# Designing a minibinder against a phage gp6-like connector protein

The target is the phage gp6-like head-tail connector protein from Bacillota.

Target sequence: MITIEDIKDYLGIDYEDLAIITRLKHLKRVADLYLEGALGIDYPKEDERVKEIALIIIEDLYDNHSLNDKVSGNVRRLINDFSLQIKCEMKRKKV

Starting binder sequence: MSMEEMLKRLREDPYFRPVGEKGIEVAEMLERGTPSEEVERALDEMFRLILKALKAAGPEGRRLFRYAMMVYIRLGAMLTRKMLAEEAQ

The two are predicted to dock like this:
């Protein structure tokens, strides 16, 4: 599970700002919703790839300054491709 | 941006060049029909190289890290489709 500090480190934010922290908390929640929608409510939150993709989603939303919380087309493709992989891996692990 | 363009940019960077080269290797393995288990190992190595490159490059490596992950995941999806086709036979 990524933390607000992980996000700050990734984005290069080294200062305290309540508005920024509030925004990052919102974006973390939005990234979680994207991953839940693509991978399911029980998606593997501890998977290293999931963590890195969550940061990419958050960065895309943060840089875009979007009020509608929509990721770019390139990030949407990334999520779709990843969903295919994870769903197949989860099936194989259910043995 | 195409996977070919992303791979070119990765290869031009001193920290991400090994990632770009591994990505091309995996793409070629897929093209020639390399056994899926072997491709999987190459992809695992690619992910390890991506994390190493990000750590070495620091904050300035974020854009290239994004490209690297996009290529890695795209190649992983290609492998997954190949494996699903094999299971269907």
């Amino acid at each position: 599970m990524i933390t607000i500090e992980d996000i700050k480190d990734y984005l290069g934010i080294d200062y305290e700002d309540l508005a920024i922290i509030t925004r990052l908390k919102h974006l973390k929640r939005v990234a979680d919703l994207y991953l839940e929608g693509a991978l399911g409510i029980d998606y593997p939150k501890e998977d290293e790839r999931v963590k890195e993709i969550a940061l990419i989603i958050i960065e895309d939303l943060y840089d875009n300054h979007s009020l509608n919380d929509k990721v770019s087309g390139n990030v949407r493709r990334l999520i779709n491709d990843f969903s295919l992989q994870i769903k197949c891996e989860m099936k194989r692990k259910k043995v | 941006m195409s996977m070919e363009e992303m791979l070119k940019r990765l290869r031009e960077d001193p920290y991400f060049r090994p990632v770009g080269e591994k990505g091309i290797e995996v793409a070629e393995m897929l093209e020639r029909g390399t056994p899926s288990e072997e491709v999987e190992r190459a992809l695992d190595e690619m992910f390890r190289l991506i994390l190493k490159a990000l750590k070495a490059a620091g904050p300035e490596g974020r854009r290239l890290f994004r490209y690297a992950m996009m290529v890695y995941i795209r190649l992983g999806a290609m492998l997954t489709r190949k494996m699903l086709a094999e299971e269907a036979q």

All structures and binding effects described here come from computation, not from measurement.

## Round 1

Is binding to the target worse or better with the binder mutation Thr80Val?

Worse, by prediction, so the starting design stays. Thr80, on the binder's helix 4, rests against target Leu84 and Cys88. Valine is similar in size but has a methyl in place of the hydroxyl, which suggests that polarity is useful here. The mutant cannot be placed reliably on the target, so its contacts are unknown.

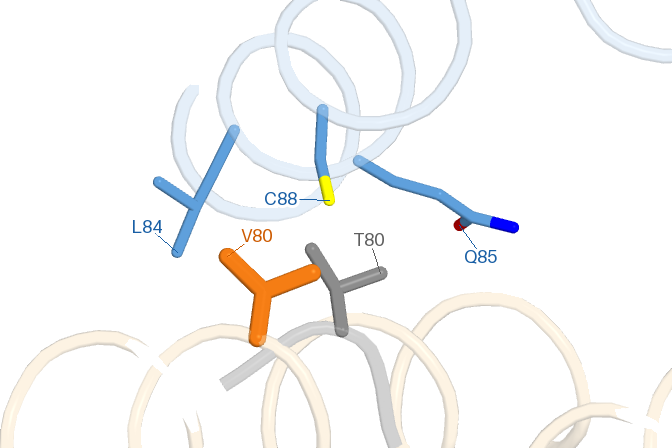
Thr80Val, with the old side chain in gray, the new one in orange, and target Leu84, Gln85 and Cys88 in blue. The close-ups each come from a single predicted structure, whose polar contacts are dashed; only those that persist from model to model count as bonds in the text.

## Round 2

True or false: Met69Tyr strengthens binding to the target.

False; predicted binding gets much weaker. Met69, on binder helix 4, lies against target Ile56, and with tyrosine no convincing complex emerges. A rigid ring may not fit where a slim, flexible methionine does.

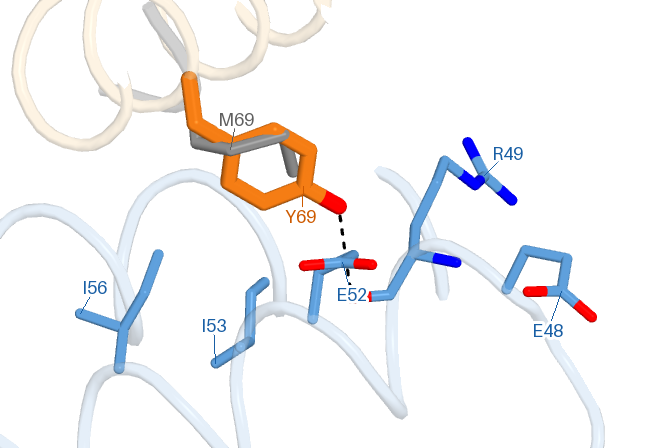
Met69Tyr, with target Glu48, Arg49, Glu52, Ile53 and Ile56.

## Round 3

If the binder carried Ile73Phe, would its binding to the target get stronger?

No, it is predicted to weaken sharply instead. Ile73, on binder helix 4, sits among target Ile53, Leu78, Asp81 and Phe82, and its backbone hydrogen-bonds to target Gln85. The mutant has no dependable bound structure, but this enclosed spot probably lacks room for phenylalanine.

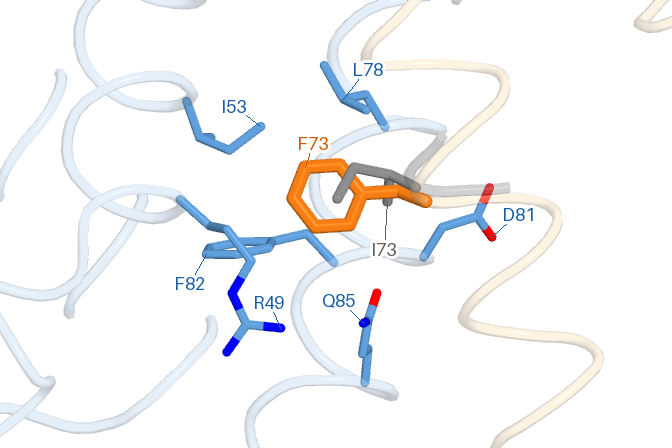
Ile73Phe, with target Arg49, Ile53, Leu78, Asp81, Phe82 and Gln85.

## Round 4

Would Leu51His hurt how this binder sticks to the target?

Yes, it's predicted to hurt. Leu51, on binder helix 3, leans on target Glu52, and histidine turns that contact into a hydrogen bond. Binder Arg66 and Met69 also gain contact with target Ile56 and Glu52, respectively. These apparent gains leave the decline unexplained.

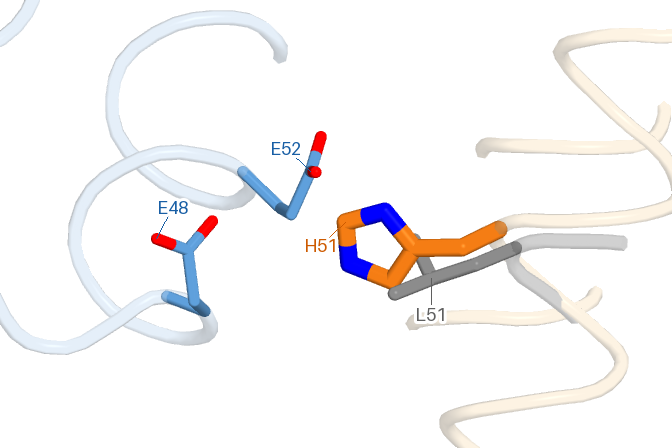
Leu51His, with target Glu48 and Glu52.

## Round 5

Is binding to the target worse or better with Ile73Thr?

Far better, by prediction, and this becomes the best design so far. Threonine keeps contact with target Leu78 and Phe82 but gives up Ile53, Asp81 and the backbone bond to Gln85. Elsewhere, binder Leu54 now meets target Tyr10, binder Arg66 meets target Ile56, and binder Arg74 packs against target Asp81. A smaller, more polar side chain may let the helices settle better on the target.

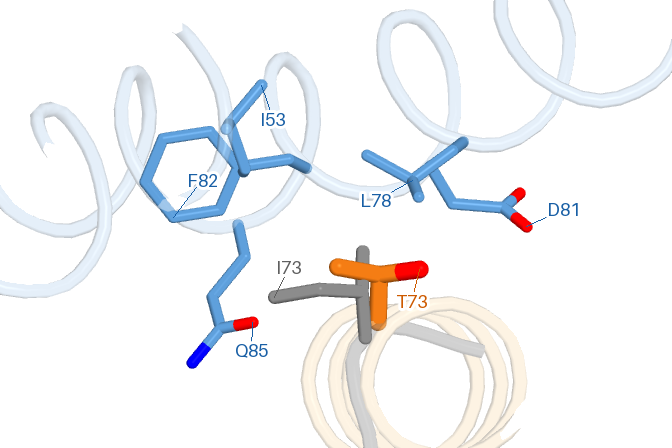
Ile73Thr, with target Ile53, Leu78, Asp81, Phe82 and Gln85.

## Round 6

True or false: Phe47Gly + Met69Gly + Arg81Lys strengthens binding to the target.

False; modelled binding gets much weaker, and the binder sits differently. Phe47, on binder helix 3, covers target Glu48, Arg49 and Glu52, whereas Gly47 only grazes target Leu78. On helix 4, Gly69 trades methionine's hold on target Ile56 for glancing contacts, and Lys81 loses arginine's contact with target Leu84. Glycine removes packing surface and tends to destabilize helices, a likely cause, though no mutation is isolated.

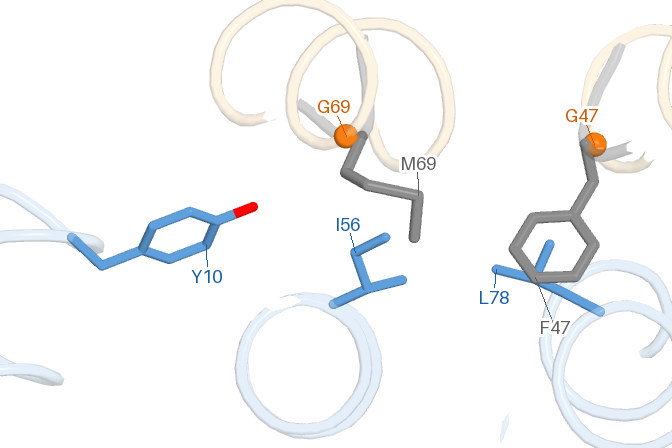
Met69Gly and Phe47Gly, with the old binder laid onto the new pose and target Tyr10, Ile56 and Leu78 drawn.

## Round 7

If the binder carried Leu54Tyr + Tyr67Ile + Thr80Ser, would its binding to the target get stronger?

Yes, it is predicted to get stronger, and all three join Thr73 in the best design so far. Tyr54, on binder helix 3, lies against target Tyr10 as leucine does. On helix 4, position 67 makes no lasting target contact either way, while Ser80 keeps target Leu84 and Cys88 but releases Gln85.

Binder Tyr72 now packs against target Gln85 and hydrogen-bonds to both it and target Arg49. This may outweigh losing binder Arg66's salt bridge to target Glu59 and binder Arg74's contact with target Asp81. Serine might make room for Tyr72, but the credit belongs to the set.

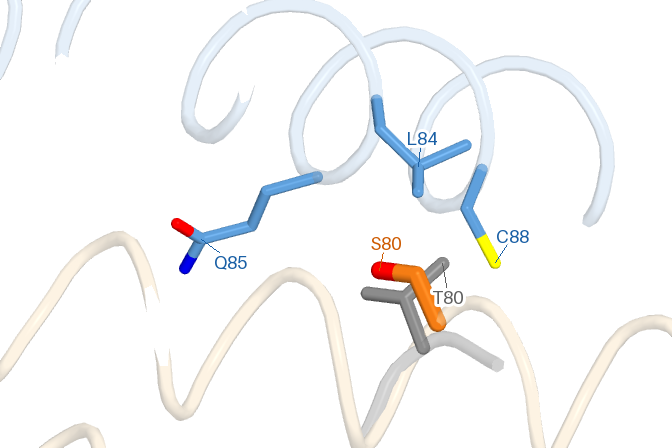
Thr80Ser, with target Leu84, Gln85 and Cys88.

## Round 8

Would Arg81Leu hurt how this binder sticks to the target?

No, it is expected to have no real effect, and it is not kept. Arginine and leucine both rest on target Leu84 from binder helix 4. The contact seems to use arginine's hydrocarbon stem more than its charge.

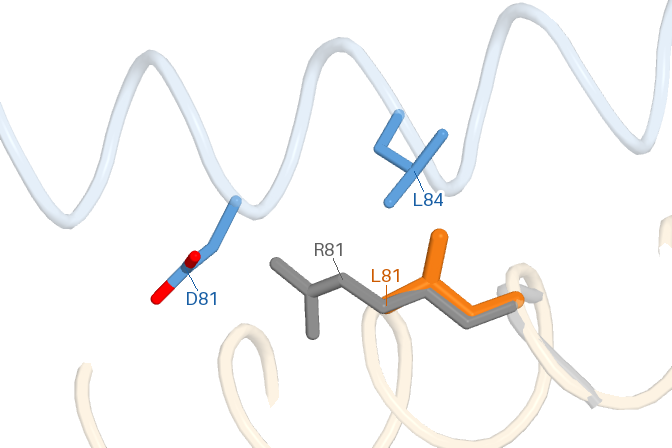
Arg81Leu, with target Asp81 and Leu84.

## Round 9

Is binding to the target worse or better with Phe65Leu + Met69His + Tyr72Glu?

Far worse, as computed. All three lie on binder helix 4. Phe65 spans target Tyr10, Glu52 and Ile56, while leucine reaches only Tyr10. His69 keeps target Ile56 and adds a hydrogen bond to Glu52. Glu72 forms a salt bridge with target Arg49 but loses Gln85, and binder Tyr54 leaves target Tyr10. The new polar pairings apparently fail to repay the lost aromatic packing, though the mutations cannot be judged separately.

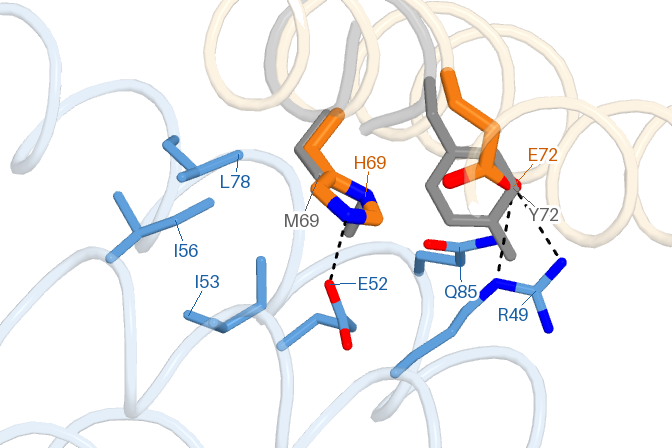
Met69His and Tyr72Glu, with target residues including Arg49, Glu52, Ile56 and Gln85.

## Round 10

True or false: Phe47Glu + Tyr54Leu + Arg74Pro strengthens binding to the target.

False; predicted binding falls steeply, leaving no trustworthy complex to inspect. Glu47 would put a negative charge where phenylalanine lies against target Glu48 and Glu52. Leu54 removes the ring beside target Tyr10. Pro74 ends arginine's like-charge contact with target Arg77 but could kink binder helix 4. Any of these may contribute.

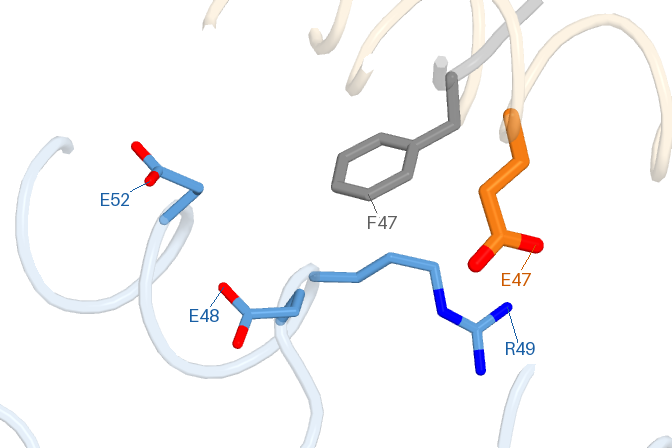
Phe47Glu, with target Glu48, Arg49 and Glu52.

## Round 11

If the binder carried Thr73Ile, would its binding to the target get stronger?

No, it is expected to weaken greatly. Threonine now touches target Leu78, Asp81 and Phe82. Isoleucine keeps these and regains target Ile53 and the backbone bond to Gln85, yet binder Tyr72 loses its hydrogen bonds to target Arg49 and Gln85. As round 5 also suggests, extra bulk here seems to gain local contacts at the expense of the wider fit.

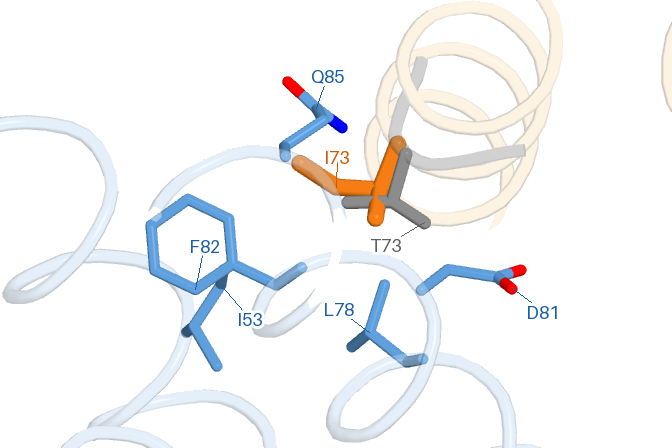
Thr73Ile, with target Ile53, Leu78, Asp81, Phe82 and Gln85.

## Round 12

Would Glu40Gln + Thr73Leu + Ser80Phe hurt how this binder sticks to the target?

Yes, it's predicted to hurt badly, and the binder's placement becomes uncertain. Glu40, on binder helix 3, sits near target Glu89 and forms a salt bridge with target Arg92, so neutral glutamine would remove both a repulsion and an attraction. Leu73 adds bulk facing target Leu78 and Phe82, as does Phe80 facing target Leu84 and Cys88. Crowding is plausible, but the effects are not separated.

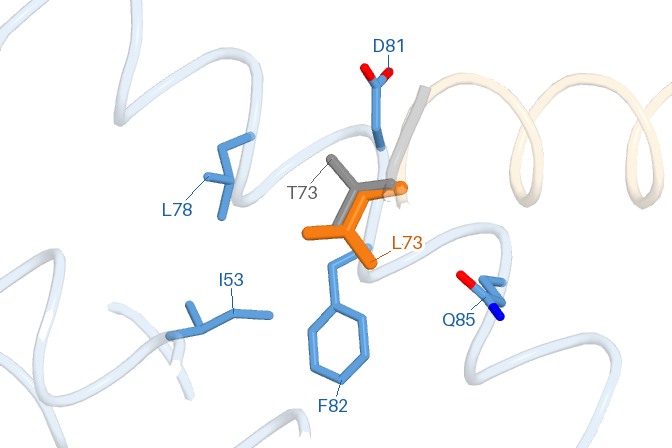
Thr73Leu, with target Ile53, Leu78, Asp81, Phe82 and Gln85.

## Round 13

Is binding to the target worse or better with Arg62Pro?

Worse, in the prediction. Arg62, on binder helix 4, hydrogen-bonds to the backbone of target Tyr10 and Leu11 and forms a salt bridge with target Glu59. Proline can do neither and merely brushes Tyr10 and Glu59. Binder Arg66 takes over the salt bridge, which may soften the loss.

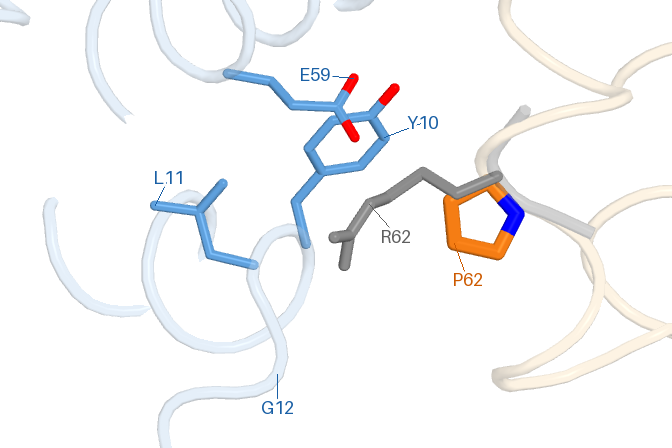
Arg62Pro, with target Tyr10, Leu11, Gly12 and Glu59.

## Round 14

True or false: Ala77Trp strengthens binding to the target.

False; computed binding gets far weaker. Ala77, on binder helix 4, sits directly against target Asp81. No reliable bound arrangement is found with tryptophan, which probably cannot fit where a methyl group already reaches the target.

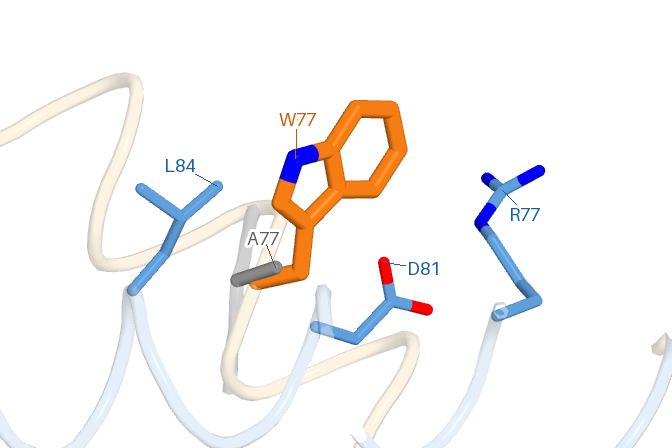
Ala77Trp, with target Arg77, Asp81 and Leu84.

## Round 15

If the binder carried Phe47Trp + Met70Phe + Tyr72Ser, would its binding to the target get stronger?

No, it is predicted to become much weaker. Trp47 holds target Arg49 but loses Glu48 and Glu52. Phe70, on binder helix 4, keeps methionine's contact with target Asn74 and also touches Val75 and Leu78. Ser72 loses tyrosine's packing and hydrogen bonds with target Arg49 and Gln85, and binder Phe65 slips off target Ile56. Removing Tyr72 is a plausible cause, though it is not tested alone.

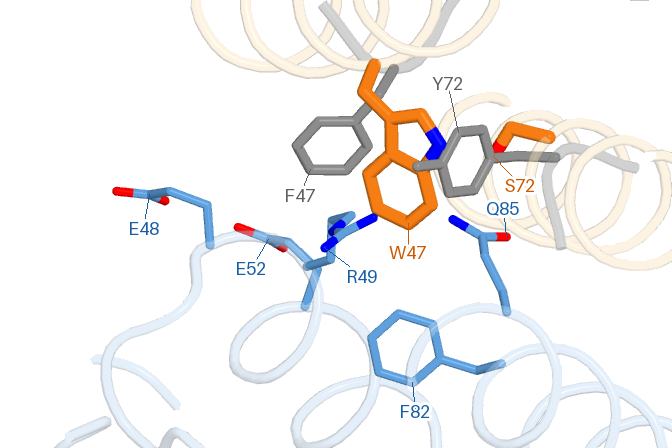
Phe47Trp and Tyr72Ser, with target Glu48, Arg49, Glu52, Phe82 and Gln85.

## Round 16

Would Phe65His hurt how this binder sticks to the target?

No, it's actually predicted to help, and His65 enters the best design so far. Histidine preserves phenylalanine's packing against target Tyr10, Glu52 and Ile56 while adding hydrogen bonds to Tyr10 and Glu52. Binder Arg66 regains its salt bridge to target Glu59, and binder Met69 reaches target Glu52. A polar ring seems to suit this partly polar patch because it bonds without sacrificing packing.

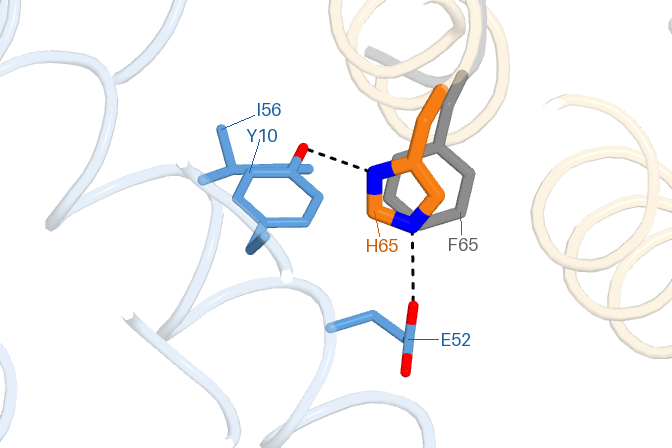
Phe65His, with target Tyr10, Glu52 and Ile56.

## Round 17

Is binding to the target worse or better with Ser80Asp?

Far worse, as modelled. Aspartate keeps serine's contacts with target Leu84 and Cys88 and even adds a salt bridge to target Arg92, but binder Thr73 loses target Leu78. Partly burying a charge against nonpolar residues may cost more than the salt bridge returns.

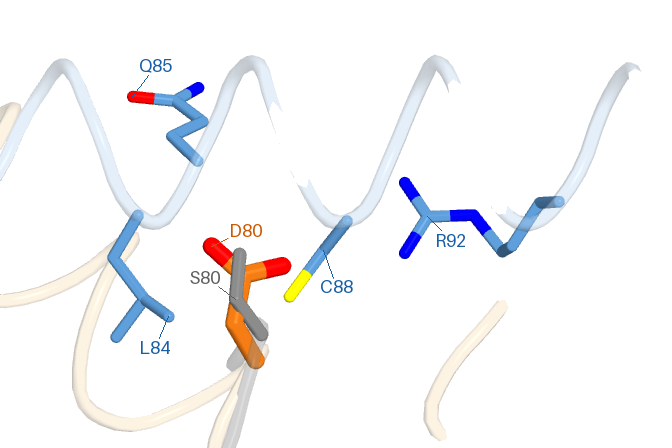
Ser80Asp, with target Leu84, Gln85, Cys88 and Arg92.

## Round 18

True or false: Arg66His + Met70Gln + Gly76Thr strengthens binding to the target.

False; predicted binding gets much weaker. On binder helix 4, His66 keeps target Ile56 but loses arginine's salt bridges to target Glu59 and Asp60. Gln70 only skims target Asn74 and Leu78, where methionine packs. Thr76 gains a hydrogen bond to target Gln85, which glycine scarcely reaches. Meanwhile binder Tyr72 loses its packing on Gln85 and its hydrogen bond to target Arg49, and binder Thr73 leaves target Asp81. Lost charge pairing, looser packing and competition for Gln85 could each play a part.

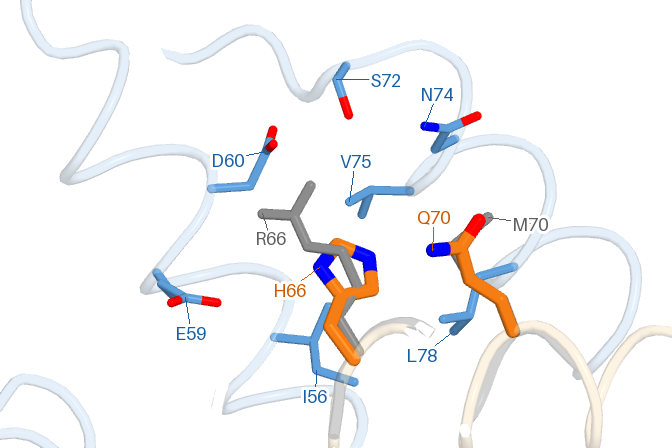
Arg66His and Met70Gln, with target residues including Ile56, Glu59, Asp60, Asn74 and Leu78.

## The best design overall

The round 16 design carries Leu54Tyr + Phe65His + Tyr67Ile + Ile73Thr + Thr80Ser. It is predicted to bind far better than the starting design, and its interface is modelled with confidence.

Final sequence: MSMEEMLKRLREDPYFRPVGEKGIEVAEMLERGTPSEEVERALDEMFRLILKAYKAAGPEGRRLHRIAMMVYTRLGAMLSRKMLAEEAQ

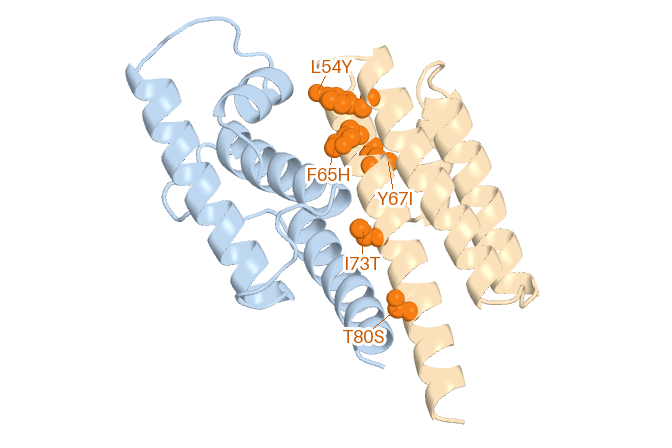
The whole final complex, with the target in pale blue, the binder in pale orange, and side chains that differ from the start as orange spheres.

## What this target wants from a binder

The predictions favor an interface carried by binder helix 4, supported from helix 3 by Phe47, Leu51 and Tyr54. The clearest preferences are a small threonine at binder position 73, facing target Leu78 and Phe82, and a histidine at 65 that both packs against and hydrogen-bonds to target Tyr10 and Glu52.

They also favor flexible methionine at binder position 69 against target Ile56, a small residue at 77 against target Asp81, and a small, polar, uncharged one at 80 beside target Leu84 and Cys88. Binder Arg62 and Arg66 complement the target's acidic Glu59 and Asp60, while binder Tyr72 links target Arg49 and Gln85. The evidence for binder positions 47, 54, 66 and 72 comes only from combined mutations. Position 81 accepts arginine or leucine alike.

The predictions disfavor bulky side chains at 73 and 77, tyrosine at 69, valine or aspartate at 80, histidine at 51, and glycine or proline in place of helical contact residues. They also suggest that a new hydrogen bond or salt bridge is not enough by itself, and is most promising when the surrounding packing survives.